A histidine at the end of a helix sits at the heart of this site on ArsR2, an arsenic resistance transcriptional regulator from Gammaproteobacteria. Both CDR1 and CDR2 of the starting nanobody lean on it, while CDR3 lies along a neighbouring helix.

Target sequence: MDESLKLFKALADETRLQLILLLTHGPMCVCDLMSAIDESQPKVSRHLALLRDDNILVGERKGKWVYYELNPDLPENWTQILNIAANTHKDELLQKVSHLNTCETANPQRCN

Starting nanobody: EVQLVESGGGLVQAGGSLRLSCVASGIIIENGFLAWYRQPPGNERDWVATIGVFLTRYADSVKGRFTVSRDNAKNTLYLQMNSLEPEDTATYYCWDFSHRIWGQGTLVTVSS

The predicted pose of the binder on its target:
């Protein structure tokens, strides 16, 4: 019960849901995540920290940017729920990333 | 049972090409999140590429050289690797996100 509740509480926020579902597509830096969901860096970073503290995400600093990915040790029932959720919302998520502007001018190799 | 079996690895000279295959059984890979990872000798496993429900993403180090694809009729994931460099030497693993299953890996050695 407690493990499932942890996942559902994490997903019960539009910003955190979007961040998690984007990260099912592999590691992303903070700037790509900010651009995809059109939110400020403080807000995105706060939600990423909450997800990392709950062991849903793992983060790694590479240069000046932190890259996040889904914890590879997430339980199988969680990853199946996330797979279903991503398929359910794929059109909305695709629309968000189709407008993605990377930090090409500042750091094209890191935010692409 | 659910299995992922990689093949196609081998020895190749720098500048050469290889195509890796990952045959899935016990699951259907259509609408799933599948990834390639690689583990260079003596190093940690690194993300290479993910093919998801609406995006295909690549690590910066392989963009433009590697192409991931899937053949739903054969339930097979592919990694086409072109312009290979010695730094691409690694054991390559196929990963299924929703079932948390790794393949056994296929070794790629790129000689200079």
């Amino acid at each position: 019960m407690d493990e499932s509740l942890k996942l559902f509480k994490a997903l019960a926020d539009e910003t955190r849901l979007q961040l998690i579902l984007l990260l099912t597509h592999g590691p992303m830096c903070v700037c790509d995540l900010m651009s995809a969901i059109d939110e400020s860096q403080p807000k995105v970073s706060r939600h990423l920290a909450l997800l990392r503290d709950d062991n849903i995400l793992v983060g790694e600093r590479k240069g000046k940017w932190v890259y996040y990915e889904l914890n590879p040790d997430l339980p199988e029932n969680w990853t199946q729920i996330l797979n279903i959720a991503a398929n359910t919302h794929k059109d909305e998520l695709l629309q968000k990333v189709s407008h993605l502007n990377t930090c090409e001018t500042a750091n094209p190799q890191r935010c692409n | 049972e659910v299995q992922l079996v990689e093949s196609g690895g081998g020895l190749v000279q720098a500048g050469g090409s290889l195509r890796l295959s990952c045959v899935a059984s016990g699951i259907i890979i259509e609408n799933g999140f599948l990834a390639w990872y690689r583990q260079p000798p003596g190093n940690e496993r690194d993300w290479v590429a993910t093919i998801g429900v609406f995006l295909t993403r690549y690590a910066d180090s392989v963009k433009g050289r590697f192409t991931v694809s899937r053949d739903n009729a054969k339930n097979t994931l592919y990694l086409q690797m072109n312009s290979l460099e010695p730094e691409d030497t690694a054991t390559y693993y196929c990963w299924d996100f929703s079932h948390r299953i790794w393949g056994q890996g296929t070794l790629v050695t790129v000689s200079s």

All structures and effects described here come from computation, and none has been checked by experiment. Numbering is sequential along each chain, with no antibody scheme. Changed residues belong to the binder, and the residues they touch belong to the target. Each design is built on and compared with the reference, the best design so far.

The first design combines V53P in CDR2 with S98A in CDR3. V53 rests on N87, while S98 touches Q80 and N83 and bonds to T79 through its backbone. The substitutions greatly enhance predicted affinity, and both enter the reference. P53 now also reaches A86 and K90, A98 lets go of Q80, and binder F54 adds L21, A86 and a backbone bond to N101. Proline may steady the loop, though neither change is tested alone.

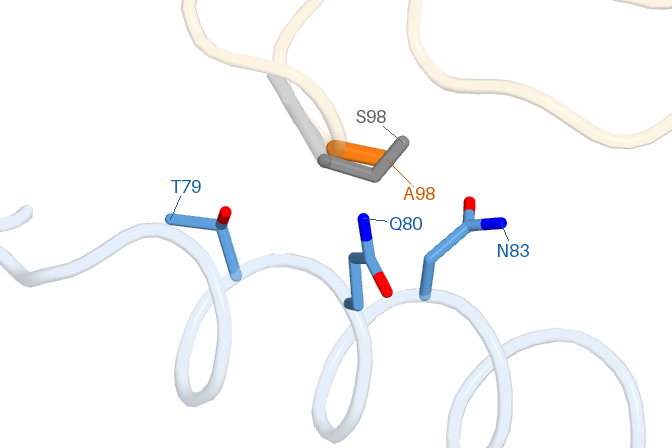
S98A beside target T79, Q80 and N83, with the old side chain gray, the new one orange and target residues blue. These views use one predicted model apiece and draw its polar contacts as dashes; the text counts only contacts that most of the models share.

Next come N31Y in CDR1 and R57H in CDR2. N31 hydrogen-bonds to N87 and K90; R57 bonds to the backbone of H25 (the central histidine), G26 and P27, and forms a salt bridge with E104. The changes make modelled binding much weaker. No reliable pose emerges. Histidine, shorter and mostly uncharged, probably cannot replace arginine's network.

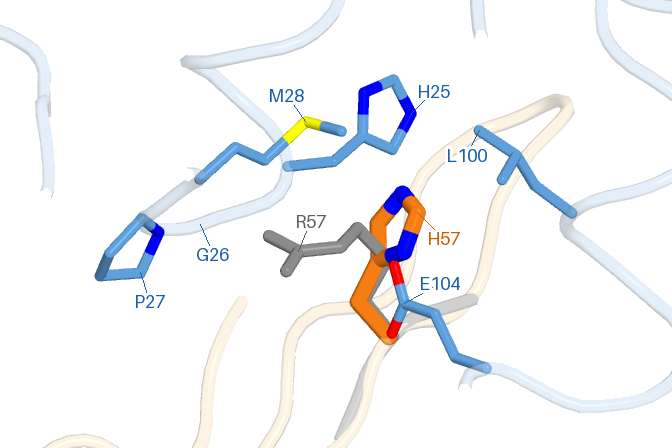
R57H, overlaid on the reference pose, near target H25, G26, P27 and E104.

F33L, L55Q and F97G span all three loops. F33 contacts T24, H25, N83 and A86; L55 contacts H25, V97 and L100; F97 sits among T24, L70, T79 and L82. This variant is predicted to bind far worse. Its placement is uncertain, plausibly because so much nonpolar surface goes at once.

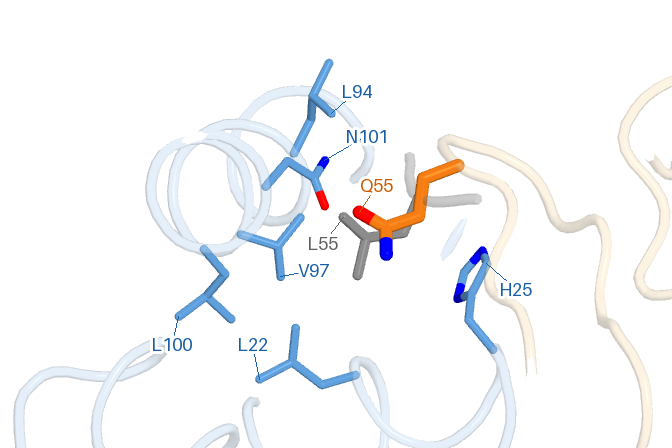
L55Q near target H25, V97 and L100.

Another design joins L55P, Y58R and F97Y. L55 and Y58 make backbone bonds to H25 and E104 respectively, and F97 lies against L70 and L82. Relative to the reference, expected binding drops sharply. The model finds no convincing arrangement. Proline cannot donate a backbone hydrogen bond, and tyrosine brings a hydroxyl toward leucines; either could be costly.

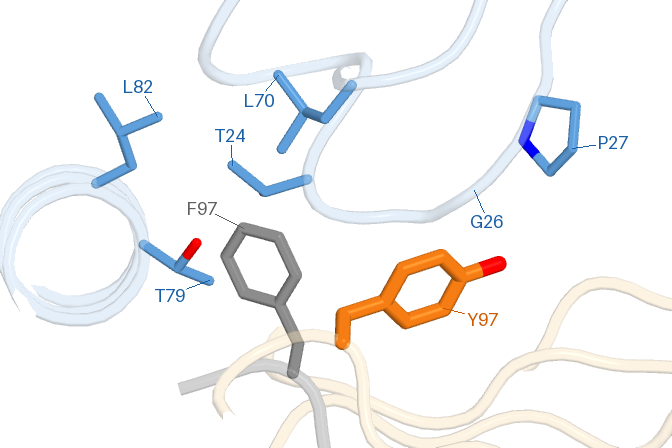
F97Y near target T24, L70, T79 and L82.

N31R and G32W alter adjacent CDR1 positions. N31 bonds to N87 and K90, while G32 only grazes N83. The pair seems, in the model, to hurt binding badly. R31 makes backbone bonds to N83 and N87 but none to K90, and W32 rests on N83. Binder P53 loses A86 and K90, and binder F54 loses L21, suggesting that the added bulk displaces CDR2.

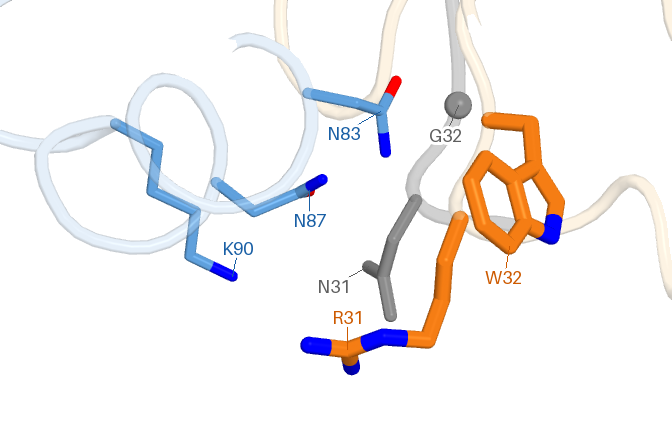
N31R and G32W beside target N83, N87 and K90.

G32L stands alone, replacing the same glycine at the fringe of N83. The substitution enhances predicted affinity and joins the reference. Leucine itself hardly meets the target, but binder N31 and F33 gain backbone bonds to N83, and binder R100 reaches P75. The benefit is probably indirect, through the shape of CDR1.

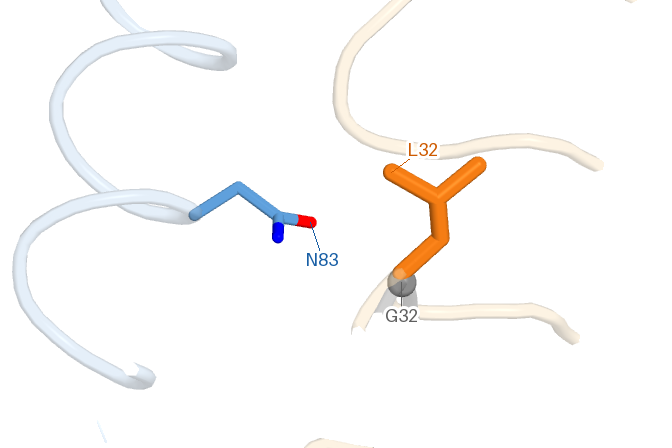
G32L beside target N83.

N31L, F54W and T56Y follow. N31 bonds to N83, N87 and K90; F54 fills a pocket lined by L21, H25, A86, K90, L93, L94 and V97; T56 makes a backbone bond to N101. The changes make computed binding much weaker. No dependable pose remains. Two larger rings may crowd CDR2, and leucine cannot bond to the lysine.

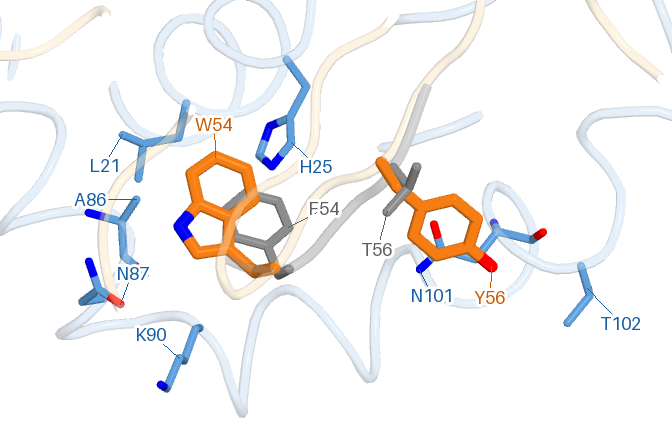
F54W and T56Y, overlaid on the reference pose, near target L21, H25, K90 and N101.

The next design carries L55I, T56P and A98N. L55 touches H25, V97 and L100, T56 bonds to N101, and A98 lies against Q80 and N83. For this variant, the interface is expected to bind far worse. It has no well-defined position on the target. A branched residue followed by proline may distort the CDR2 backbone.

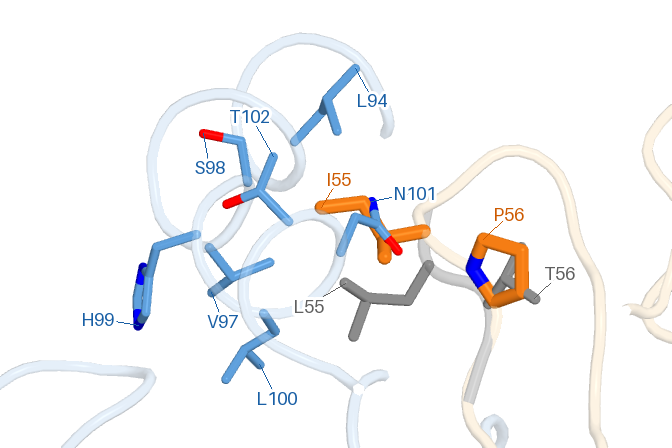
L55I and T56P, overlaid on the reference pose, near target V97, L100 and N101.

L32V, L55A and R57L all shorten side chains. L32 skims N83, L55 covers H25, V97 and L100, and R57 grips the backbone from H25 to P27. Their predicted effect is to reduce binding greatly. The complex is left unresolved. Leucine cannot supply arginine's hydrogen bonds and alanine covers little surface, so both are suspects.

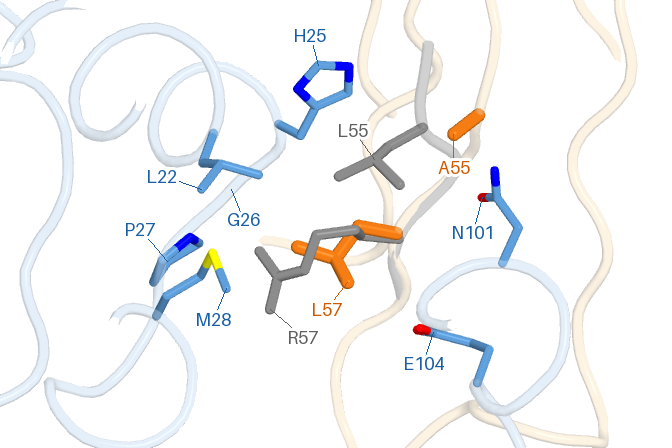
R57L and L55A, overlaid on the reference pose, near target H25, G26 and P27.

P53V restores the original valine, alongside F97W and H99N. P53 touches A86, N87 and K90, F97 sits by L70 and L82, and H99 brushes E76, T79 and Q80. The trio appears very damaging to modelled binding. W97 adds N83 but lacks the backbone bond to T79, N99 bonds to Q80, and V53 trades K90 for a backbone bond to H25. Binder F54 and L55 also shed contacts, so poorer seating may outweigh the additions.

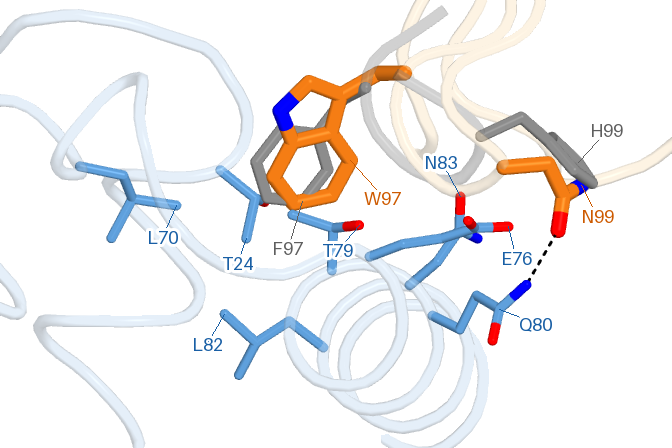
F97W and H99N near target L70, T79, Q80 and L82.

N31Q lengthens the residue bonding to N83, N87 and K90, while F54L removes the ring from the pocket by L21 and L93. The substitutions reduce predicted affinity. Q31 keeps only the backbone bonds, and L54 touches just K90, D91 and L94. CDR2 shifts, and binder D60 comes near the like-charged E104. Leucine apparently leaves the pocket underfilled.

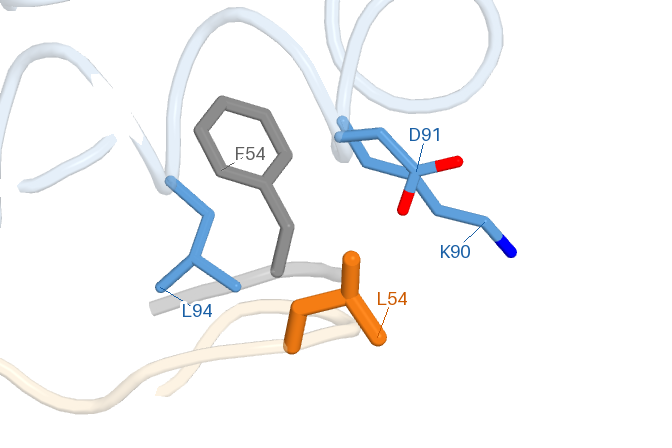
F54L, with the old binder overlaid on the new pose, near target K90, D91 and L94.

N31S, F33I and A98Y come together. N31 bonds to N83, N87 and K90, F33 contacts T24, H25, N83 and A86, and A98 touches Q80 and N83. The changes make predicted binding stronger, and all three enter the reference. S31 keeps both backbone bonds, I33 gives up A86, and Y98 extends to I84. Binder F54 exchanges V97 for L22, and binder L55 loses its bond to H25. Tyrosine's wider coverage of the helix may help, but the credit cannot be divided.

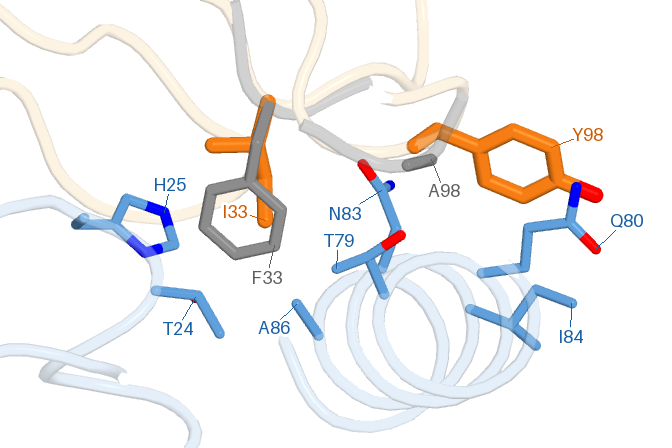
F33I and A98Y near target T24, H25, Q80, N83 and I84.

I33S and Y98G revisit two of those positions. I33 rests on T24, H25 and N83, and Y98 on Q80, N83 and I84. This variant is computed to bind worse. S33 bonds to the T24 backbone, and G98 retains only the backbone bond to T79. CDR2 gains contacts with H25, but these seemingly cannot repay the lost packing.

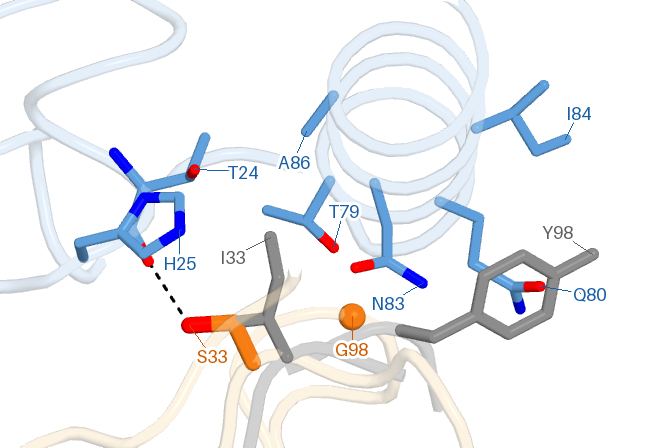
Y98G and I33S near target T24, H25, Q80, N83 and I84.

T50S, F54D and R57G all fall in CDR2, where each original residue touches H25. F54 also fills the pocket, and R57 pairs with E104. Expected binding falls steeply against the reference. No trustworthy pose is found. Burying aspartate among leucines is likely unfavourable, as is removing arginine's bonds.

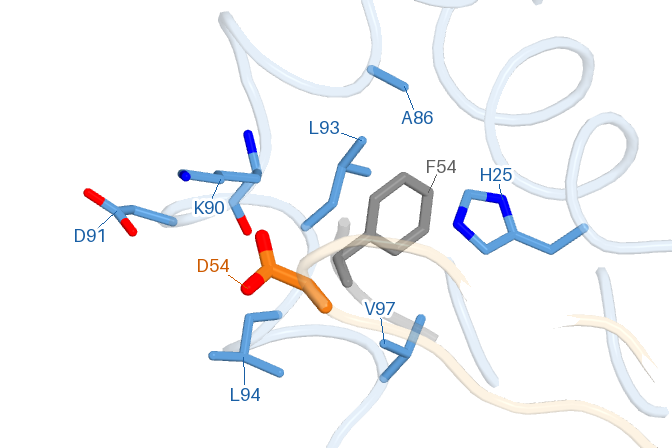
F54D, overlaid on the reference pose, near target H25, A86, L93 and L94.

F54W returns, now with Y58L. F54 reaches L21, L22 and A86 within its pocket, while Y58 only skirts E104 and T105. The pair seems to hurt predicted binding. W54 keeps H25, K90, L93 and L94 and adds V97, but loses L21, L22, A86 and the bond to N101. L58 makes no lasting contact. The larger ring probably cannot sit as deeply.

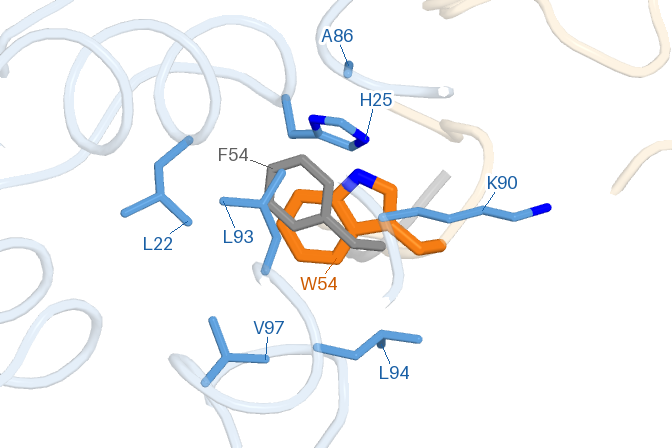
F54W near target L22, H25, A86, L93 and V97.

L55N is paired with F97Y. L55 lies on H25 and V97, and F97 among T24, L70, T79 and L82. The substitutions greatly reduce predicted affinity. The binder has no settled placement. Both put polar groups against largely nonpolar patches, and either could be responsible.

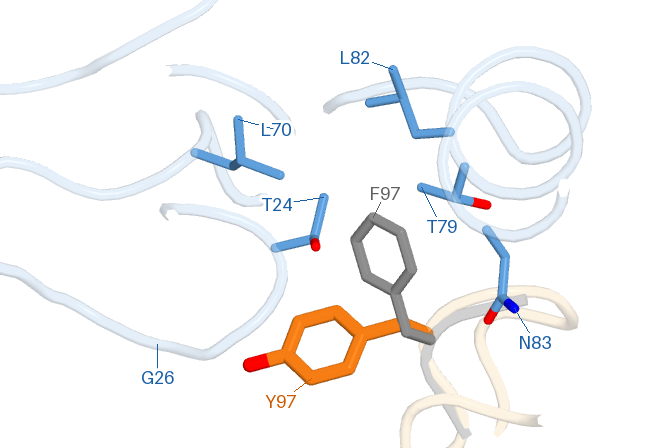
F97Y, overlaid on the reference pose, near target T24, L70, T79 and L82.

The best design overall carries N31S, G32L, F33I, V53P and A98Y, the last replacing the original serine. It is predicted to bind far better than the start, with a confidently modelled interface.

Final nanobody: EVQLVESGGGLVQAGGSLRLSCVASGIIIESLILAWYRQPPGNERDWVATIGPFLTRYADSVKGRFTVSRDNAKNTLYLQMNSLEPEDTATYYCWDFYHRIWGQGTLVTVSS

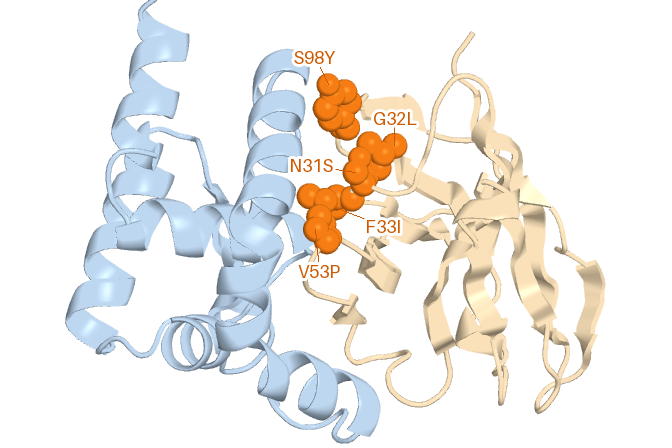
The final complex, with the target pale blue, the binder pale orange and side chains that differ from the start as orange spheres.

The predictions favor a binder that keeps F54 in the target's leucine-lined pocket, F97 against L70 and L82, L55 on H25 and V97, and R57 bonded to the H25–P27 backbone and E104. Every design replacing one of these four fares worse, although always with other changes present.

Around those anchors, the model prefers a small polar residue at binder position 31, leucine at 32, a nonpolar side chain such as isoleucine at 33, proline at 53 and tyrosine at 98, with backbone bonds to target T79, N83 and N87 intact. Only leucine 32 is supported by a change made alone. The predictions argue against long or bulky residues at 31, resizing the rings at 54 and 97, adding polar groups at 54, 55 or 97, and stripping the side chains at 33 and 98 together.